The penicillinase repressor presents a binder with a problem of mixed chemistry. One of its helices displays a long, leucine-rich face interspersed with charged and polar groups, so a partner has to cover hydrocarbon while leaving those groups with water or a suitable counterpart. All structures and changes in binding described here are computed from predicted interfaces, and none is measured.

Target sequence: MIILAKLRLILVTALNLLDSIAMARPGSEHPTNLELEILKVLWEEAPLPVREVRARLESQAQRPLAHSSVITMLNIMYDKGFLYRKKVGKSFHFSPRVRKDQIAGGIIDDLLSRLFDGSPSAMMLNLLENKEVDADELTELRKLITRKTREQEK

Starting 70-residue minibinder: SDPFVARLAYRYNRGGLSLRDMTRMLRVRFAELEEAGDERAFARFARSVAVLAGEVPEEAMREQGLLPPQ

Here is the predicted structure of the unmutated complex.
Amino acid sequence: MIILAKLRLILVTALNLLDSIAMARPGSEHPTNLELEILKVLWEEAPLPVREVRARLESQAQRPLAHSSVITMLNIMYDKGFLYRKKVGKSFHFSPRVRKDQIAGGIIDDLLSRLFDGSPSAMMLNLLENKEVDADELTELRKLITRKTREQEK
Amino acid sequence: SDPFVARLAYRYNRGGLSLRDMTRMLRVRFAELEEAGDERAFARFARSVAVLAGEVPEEAMREQGLLPPQ
Repeated sequence: MIILAKLRLILVTALNLLDSIAMARPGSEHPTNLELEILKVLWEEAPLPVREVRARLESQAQRPLAHSSVITMLNIMYDKGFLYRKKVGKSFHFSPRVRKDQIAGGIIDDLLSRLFDGSPSAMMLNLLENKEVDADELTELRKLITRKTREQEK
Repeated sequence: SDPFVARLAYRYNRGGLSLRDMTRMLRVRFAELEEAGDERAFARFARSVAVLAGEVPEEAMREQGLLPPQ
């Protein structure tokens, strides 16, 4: 009884300290890795209730996630504008408010600006030099480059 | 060492979870453990969060240049 009360006070104090540090640090405008995992689930199938989002996340991550943790993350993402939320019966169902290409485009633009001086060709060269790309992929990339070149000539 | 806290700290340290989001998830777990009444699980959780809370301020001070890098 007394030992648990002291532990509770320590825990509340520790959580308040973490909140204070978090409030002093600016948030990121891009989704976190966990938020991207959730978005990838919902881009494949939506709307989904919390239990289905949790089940798919646990399957993909191969580790358990608490139901309340998933609820908390989904509501944070709704507040950030990543998700729509609708109550269906007893539970909320979530769907993506942002498209995959919007998120990918923002991340790619950030990388281009920060690491490649805004040069798509520099980024592409880095990928081709540092990643194995099979012959079929190279053929498809060549077709895409040819098509893009013709579009600019118009 | 609490497995729930360890998993969140791991995600936080690798940049896959923001400090704000980790703290919110810890508060939710706190509420679950209070409702469940499992004294041993609560004690383990509380001690693990206290250790984590000591580590985060030191790391934040390093990022601001107030402590040397490790």

The starting binder lays its second and third helices along this face. Its nonpolar residues cover target L7, L11, L15, L18 and I21, while binder E34, R27 and E63 form salt bridges with target R8, D19 and R25, respectively. Each trial modifies the best design so far, called the parent, and is compared with it.

Trial 1 changes A to R at position 31, in the binder's second helix, and predicted affinity is about the same. Neither side chain makes a lasting contact with the target, although the pose shifts. The added charge appears to find no partner, and the mutation is not kept.

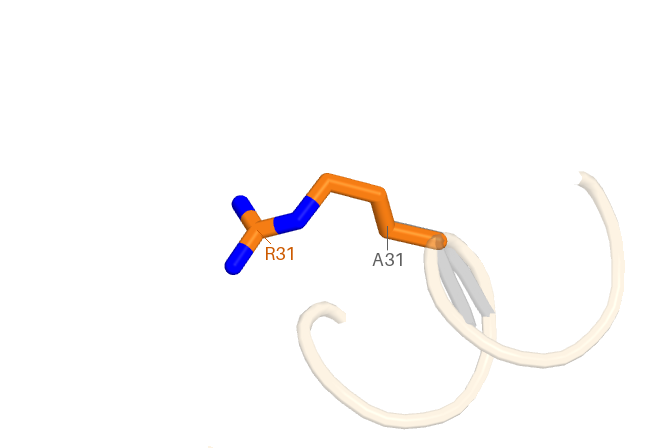
A to R at position 31, with the old binder laid onto the new pose, the old side chain gray and the new one orange; target residues, blue in close-ups, are too distant to be drawn here. Throughout, dashed lines are the polar contacts of just the one model drawn; some don't hold up in repeat predictions, and the text doesn't count them.

Trial 2, V to L at position 49 in the third helix, is predicted to weaken binding. The parent's valine rests against target L11 and L15, whereas the variant cannot be placed reliably on the target. Leucine is also nonpolar but reaches farther, which suggests that space here is limited. Valine stays.

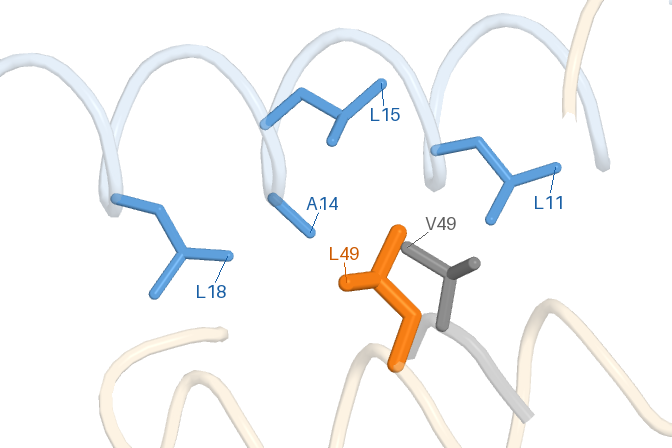
V to L at position 49, with target L11, A14, L15 and L18.

In trial 3, A to Y at position 46 gives a poorer predicted binder. This third-helix alanine lies against target L7 and L11, and with tyrosine no dependable arrangement of the complex emerges. A methyl group lets helices approach closely, and a phenol ring probably does not fit the same gap. The parent is unchanged.

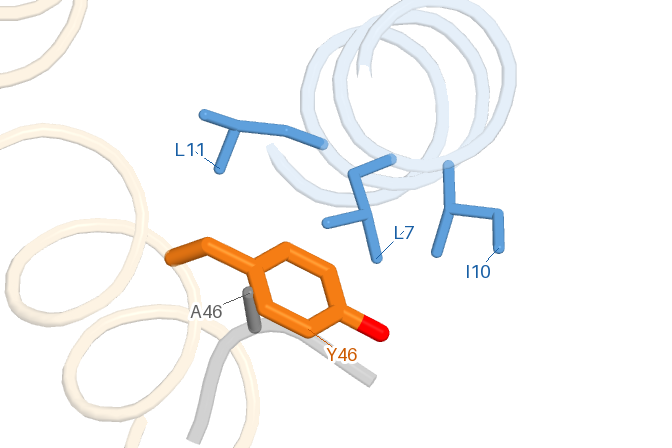
A to Y at position 46, with target L7, I10 and L11.

Trial 4 replaces L with S at position 19, and the modelled interaction gets weaker. The leucine, early in the second helix, covers target I21 and A22, while the serine variant's placement is uncertain. A short, polar side chain would plausibly leave this nonpolar patch exposed. Leucine is retained.

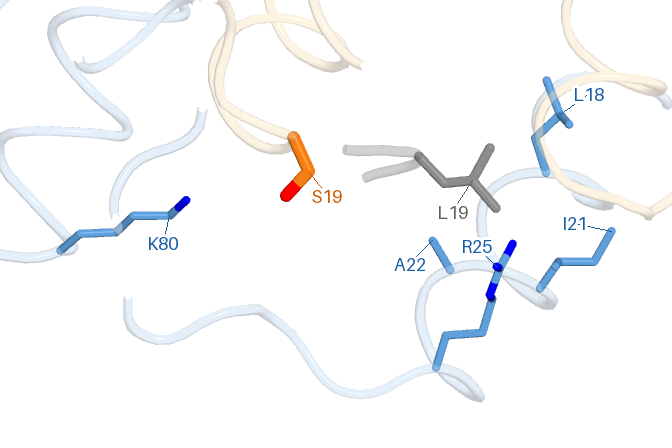
L to S at position 19, with the variant laid onto the parent's pose beside target L18, I21, A22, R25 and K80.

Trial 5 combines G to N at position 15, M to F at position 25, E to Y at position 34 and R to Y at position 47. Predicted affinity is far lower. In the parent, binder E34 pairs with target R8 and binder R47 leans on target L7, while binder G15, in a loop, and M25, in the second helix, have no persistent contacts. The variant yields no trustworthy pose. Losing the salt bridge or adding several bulky rings could contribute, but the effects cannot be separated, and the set is discarded.

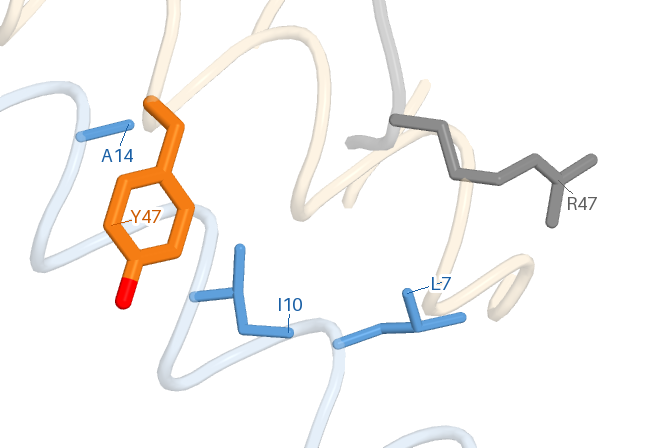
R to Y at position 47, with the variant laid onto the parent's pose beside target L7, I10 and A14.

Trial 6 brings together Y to F at position 10, R to L at position 27, F to M at position 30 and A to R at position 53, and the combination is predicted to be damaging. The parent's R27 touches target L15, hydrogen-bonds to its backbone and to target N16, and pairs with target D19. Binder F30 covers target R8, L11, V12 and L15, binder A53 meets target A14 and L18, and binder Y10 has no stable contact. The new contacts cannot be assigned with confidence. Forcing a long, charged arginine into alanine's nonpolar site is one possible cause, though no mutation is isolated here. None is kept.

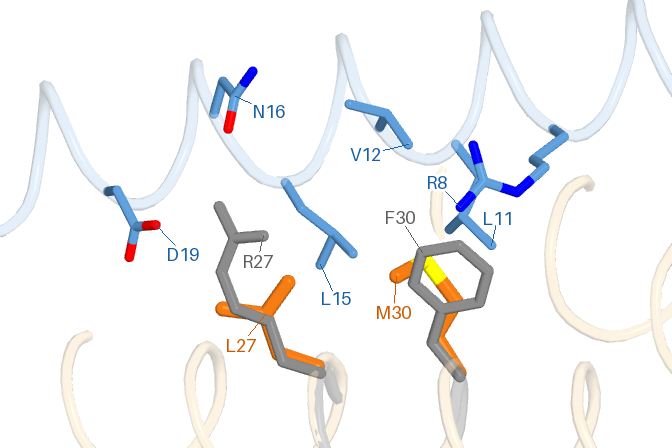
F to M at position 30 and R to L at position 27, with the variant laid onto the parent's pose beside target R8, L11, V12, L15, N16 and D19.

Trial 7, R to Y at position 11 in the first helix, is predicted to strengthen binding. The arginine has no regular partner, but the tyrosine lies against target L65 and hydrogen-bonds to the backbone of target R63. A neutral ring bearing a hydroxyl probably suits this loop, which offers both nonpolar surface and accessible backbone. Elsewhere, the backbone of binder G16 gains a hydrogen bond to target T32, and binder L17 and M25 reach target M73 and T72, respectively. The interface thus spreads beyond the leucine-rich helix, and this variant becomes the parent.

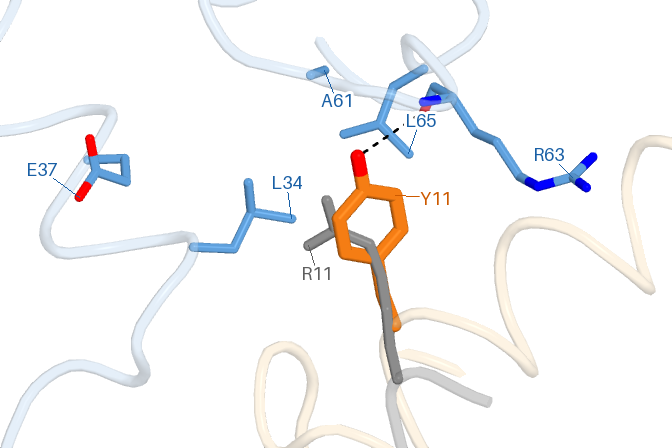
R to Y at position 11, with target L34, E37, A61, R63 and L65.

Trial 8 makes four mutations: F to L at position 4, L to V at position 19, E to K at position 39 and F to D at position 42. The result is a far poorer predicted binder. In the parent, F4 only grazes target S68 and S69, L19 meets target I21, A22 and R25, E39 touches target L4, and F42 sits among target L4, L7, R8 and L11. The variant has no well-defined binding mode. Replacing a ring among leucines with a carboxylate, which is costly to remove from water, is a likely contributor, but the other mutations may share the blame. All are dropped.

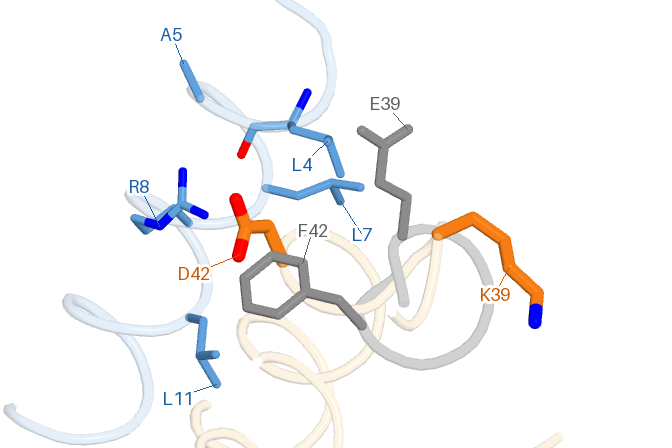
F to D at position 42 and E to K at position 39, with the variant laid onto the parent's pose beside target L4, A5, L7, R8 and L11.

With V to A at position 49 in trial 9, predicted affinity is lower. Valine contacts target L11 and L15, whereas alanine merely brushes L11. Binder F30 also loses target L15, binder F42 loses target L7, and binder Y12 gives up a hydrogen bond to target R25. New contacts from binder R7 to target P64 and binder E32 to target S68 apparently do not compensate. Since both leucine and alanine fare worse, the site seems to favor the intermediate size and branched shape of valine, which remains.

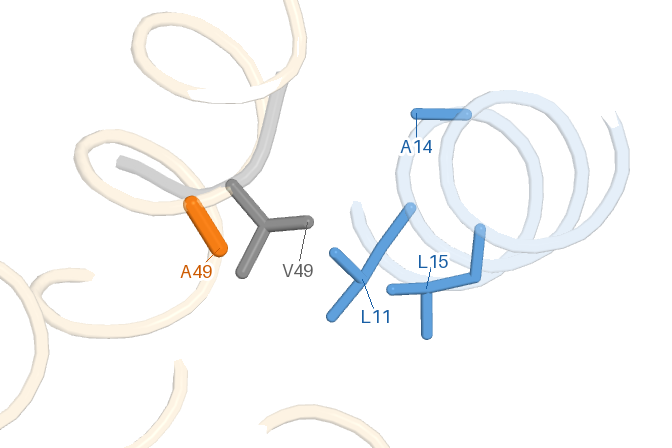
V to A at position 49, with target L11, A14 and L15.

Trial 10 changes T to W at position 23 in the second helix, and the modelled interaction gets much weaker. The threonine sits against target L18, while the tryptophan variant cannot be positioned with any certainty. The large indole probably crowds the target helix and disturbs the neighboring contacts. Threonine is kept.

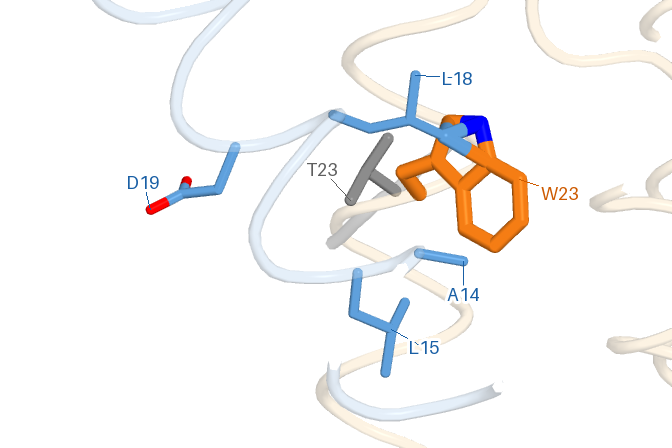
T to W at position 23, with target A14, L15, L18 and D19.

In trial 11, P to Q at position 57 is predicted to be advantageous. The proline touches target I21, and the glutamine instead lies against target L17. Binder E59 gains a salt bridge with target R25, and the backbone of binder R14 gains a hydrogen bond to target N33. Proline lacks the amide hydrogen used in helical bonding, so replacing it may let this part of the third helix settle more favorably. The mutation is carried forward.

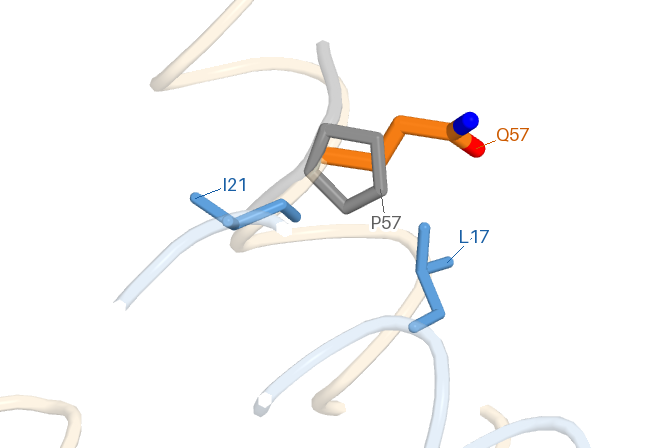
P to Q at position 57, with target L17 and I21.

Trial 12, R to Q at position 27, is predicted to be tolerated, with little change in binding. Glutamine still rests on target L15 but loses the arginine's hydrogen bonds to that residue's backbone and to target N16, along with the salt bridge to target D19. Binder T23 now touches that aspartate. These polar links may bring little net benefit, perhaps because water competes for them. The parent keeps arginine.

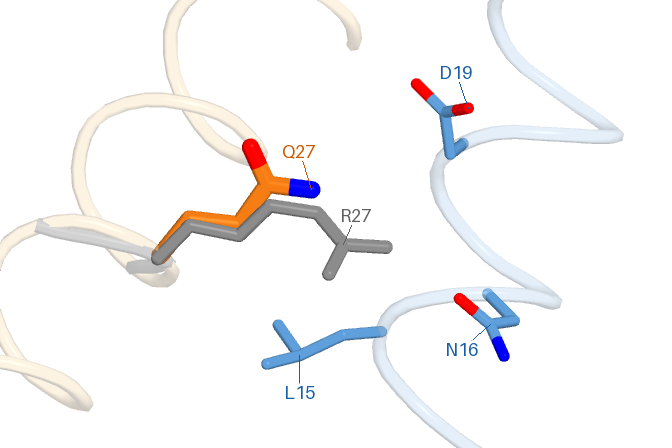
R to Q at position 27, with target L15, N16 and D19.

Trial 13 exchanges R for K at position 47 and leaves predicted affinity essentially level. Both residues lie against target L7. Each carries a positive charge on a long hydrocarbon stem, and either stem presumably serves for this contact. The mutation is not adopted.

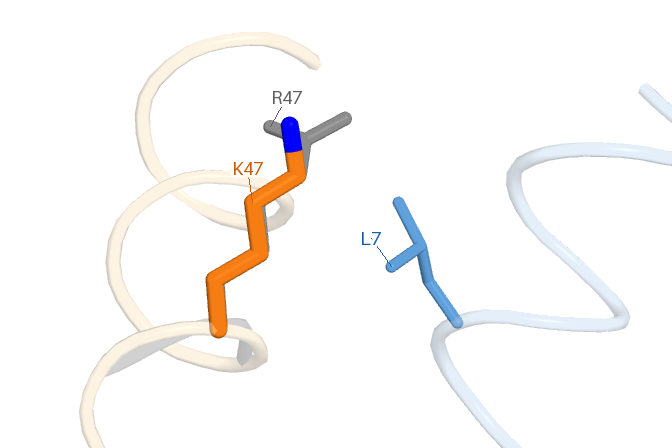
R to K at position 47, with target L7.

After F to M at position 30 in trial 14, the modelled interaction is about as strong as before. Methionine keeps the ring's contacts with target L11 and V12 but not those with target R8 and L15, so a flexible nonpolar chain appears sufficient. This hints that the loss in trial 6 involves the other mutations, although the parent there is different. Phenylalanine stays.

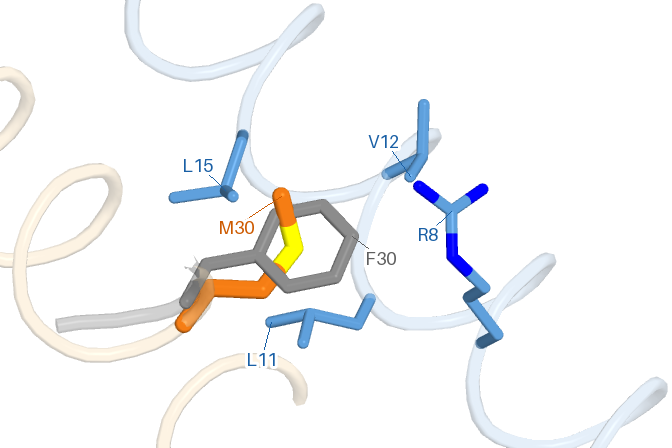
F to M at position 30, with target R8, L11, V12 and L15.

Trial 15 changes E to D at position 63 in the third helix and gives a comparable predicted binder. Glutamate forms a salt bridge with target R25, whereas the shorter aspartate holds no consistent contact. The bridge may be dispensable because the parent's E59 also pairs with that arginine. Glutamate is retained.

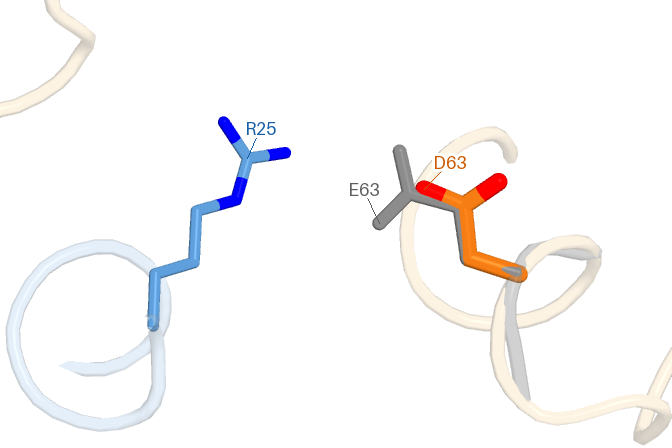
E to D at position 63, with target R25.

Trial 16 combines G to D at position 16, M to I at position 25, R to E at position 29 and G to A at position 54. Predicted affinity is higher. In the binder's loop, D16 preserves glycine's backbone hydrogen bonds to target T32 and L34, adds packing and a hydrogen bond with target N33, and forms a salt bridge with target R63. In the second helix, I25 keeps methionine's contacts with target T72 and M73 and adds target S69, while E29 hydrogen-bonds to target S68 where arginine has no lasting partner. Neither glycine nor alanine at position 54 steadily engages the target, though alanine may stabilize the third helix.

Nearby, binder Y11 gains a hydrogen bond to the backbone of target P64 as binder R7 loses one. Binder R7 and Y10 no longer touch target R63, and binder R14 brings a like charge close to it. The added polar contacts plausibly outweigh these costs, but no single mutation can be credited. All four are kept.

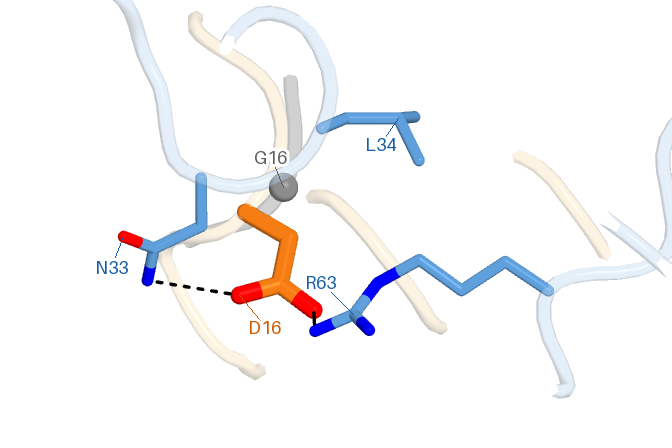
G to D at position 16, with target N33, L34 and R63.

The design from trial 16 is the best overall and a far better predicted binder than the start, with a confidently modelled interface. It carries R to Y at position 11, G to D at position 16, M to I at position 25, R to E at position 29, G to A at position 54 and P to Q at position 57.

Final sequence: SDPFVARLAYYYNRGDLSLRDMTRILRVEFAELEEAGDERAFARFARSVAVLAAEVQEEAMREQGLLPPQ

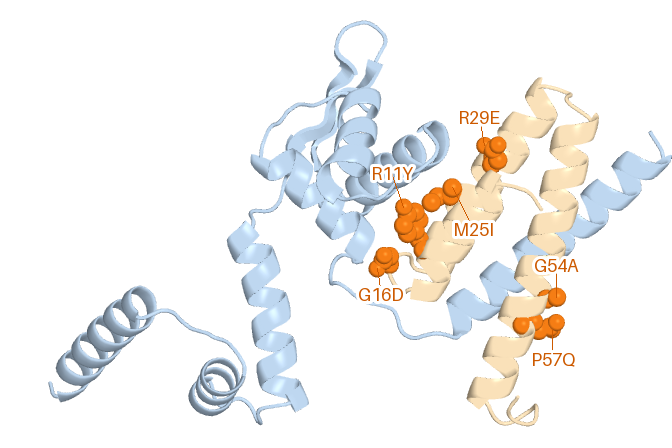
The whole final complex, with the target pale blue, the binder pale orange and the side chains that differ from the start as orange spheres.

The predictions favor a binder that fits the target's leucine-rich helix closely, with side chains matched to the available space. On the binder, that means valine at position 49, leucine at 19, and compact residues such as threonine at 23 and alanine at 46. Position 30 accepts either phenylalanine or methionine. Binder F42 and A53 belong to the same nonpolar surface, although the case for keeping them rests on their contacts and on combined mutations. Glutamine is preferred to proline at position 57.

The predictions also favor reaching the target's neighboring loops and the helix bearing T72 and M73. Tyrosine at binder position 11 has direct support, while aspartate at 16, isoleucine at 25, glutamate at 29 and alanine at 54 are supported only as a group. The charged positions 27, 47 and 63 tolerate glutamine, lysine and aspartate, respectively, even where a salt bridge is lost. The changes to avoid are large rings at 23 or 46, a longer or shorter side chain at 49, a small polar residue at 19 and, more tentatively, charge at 42 or 53.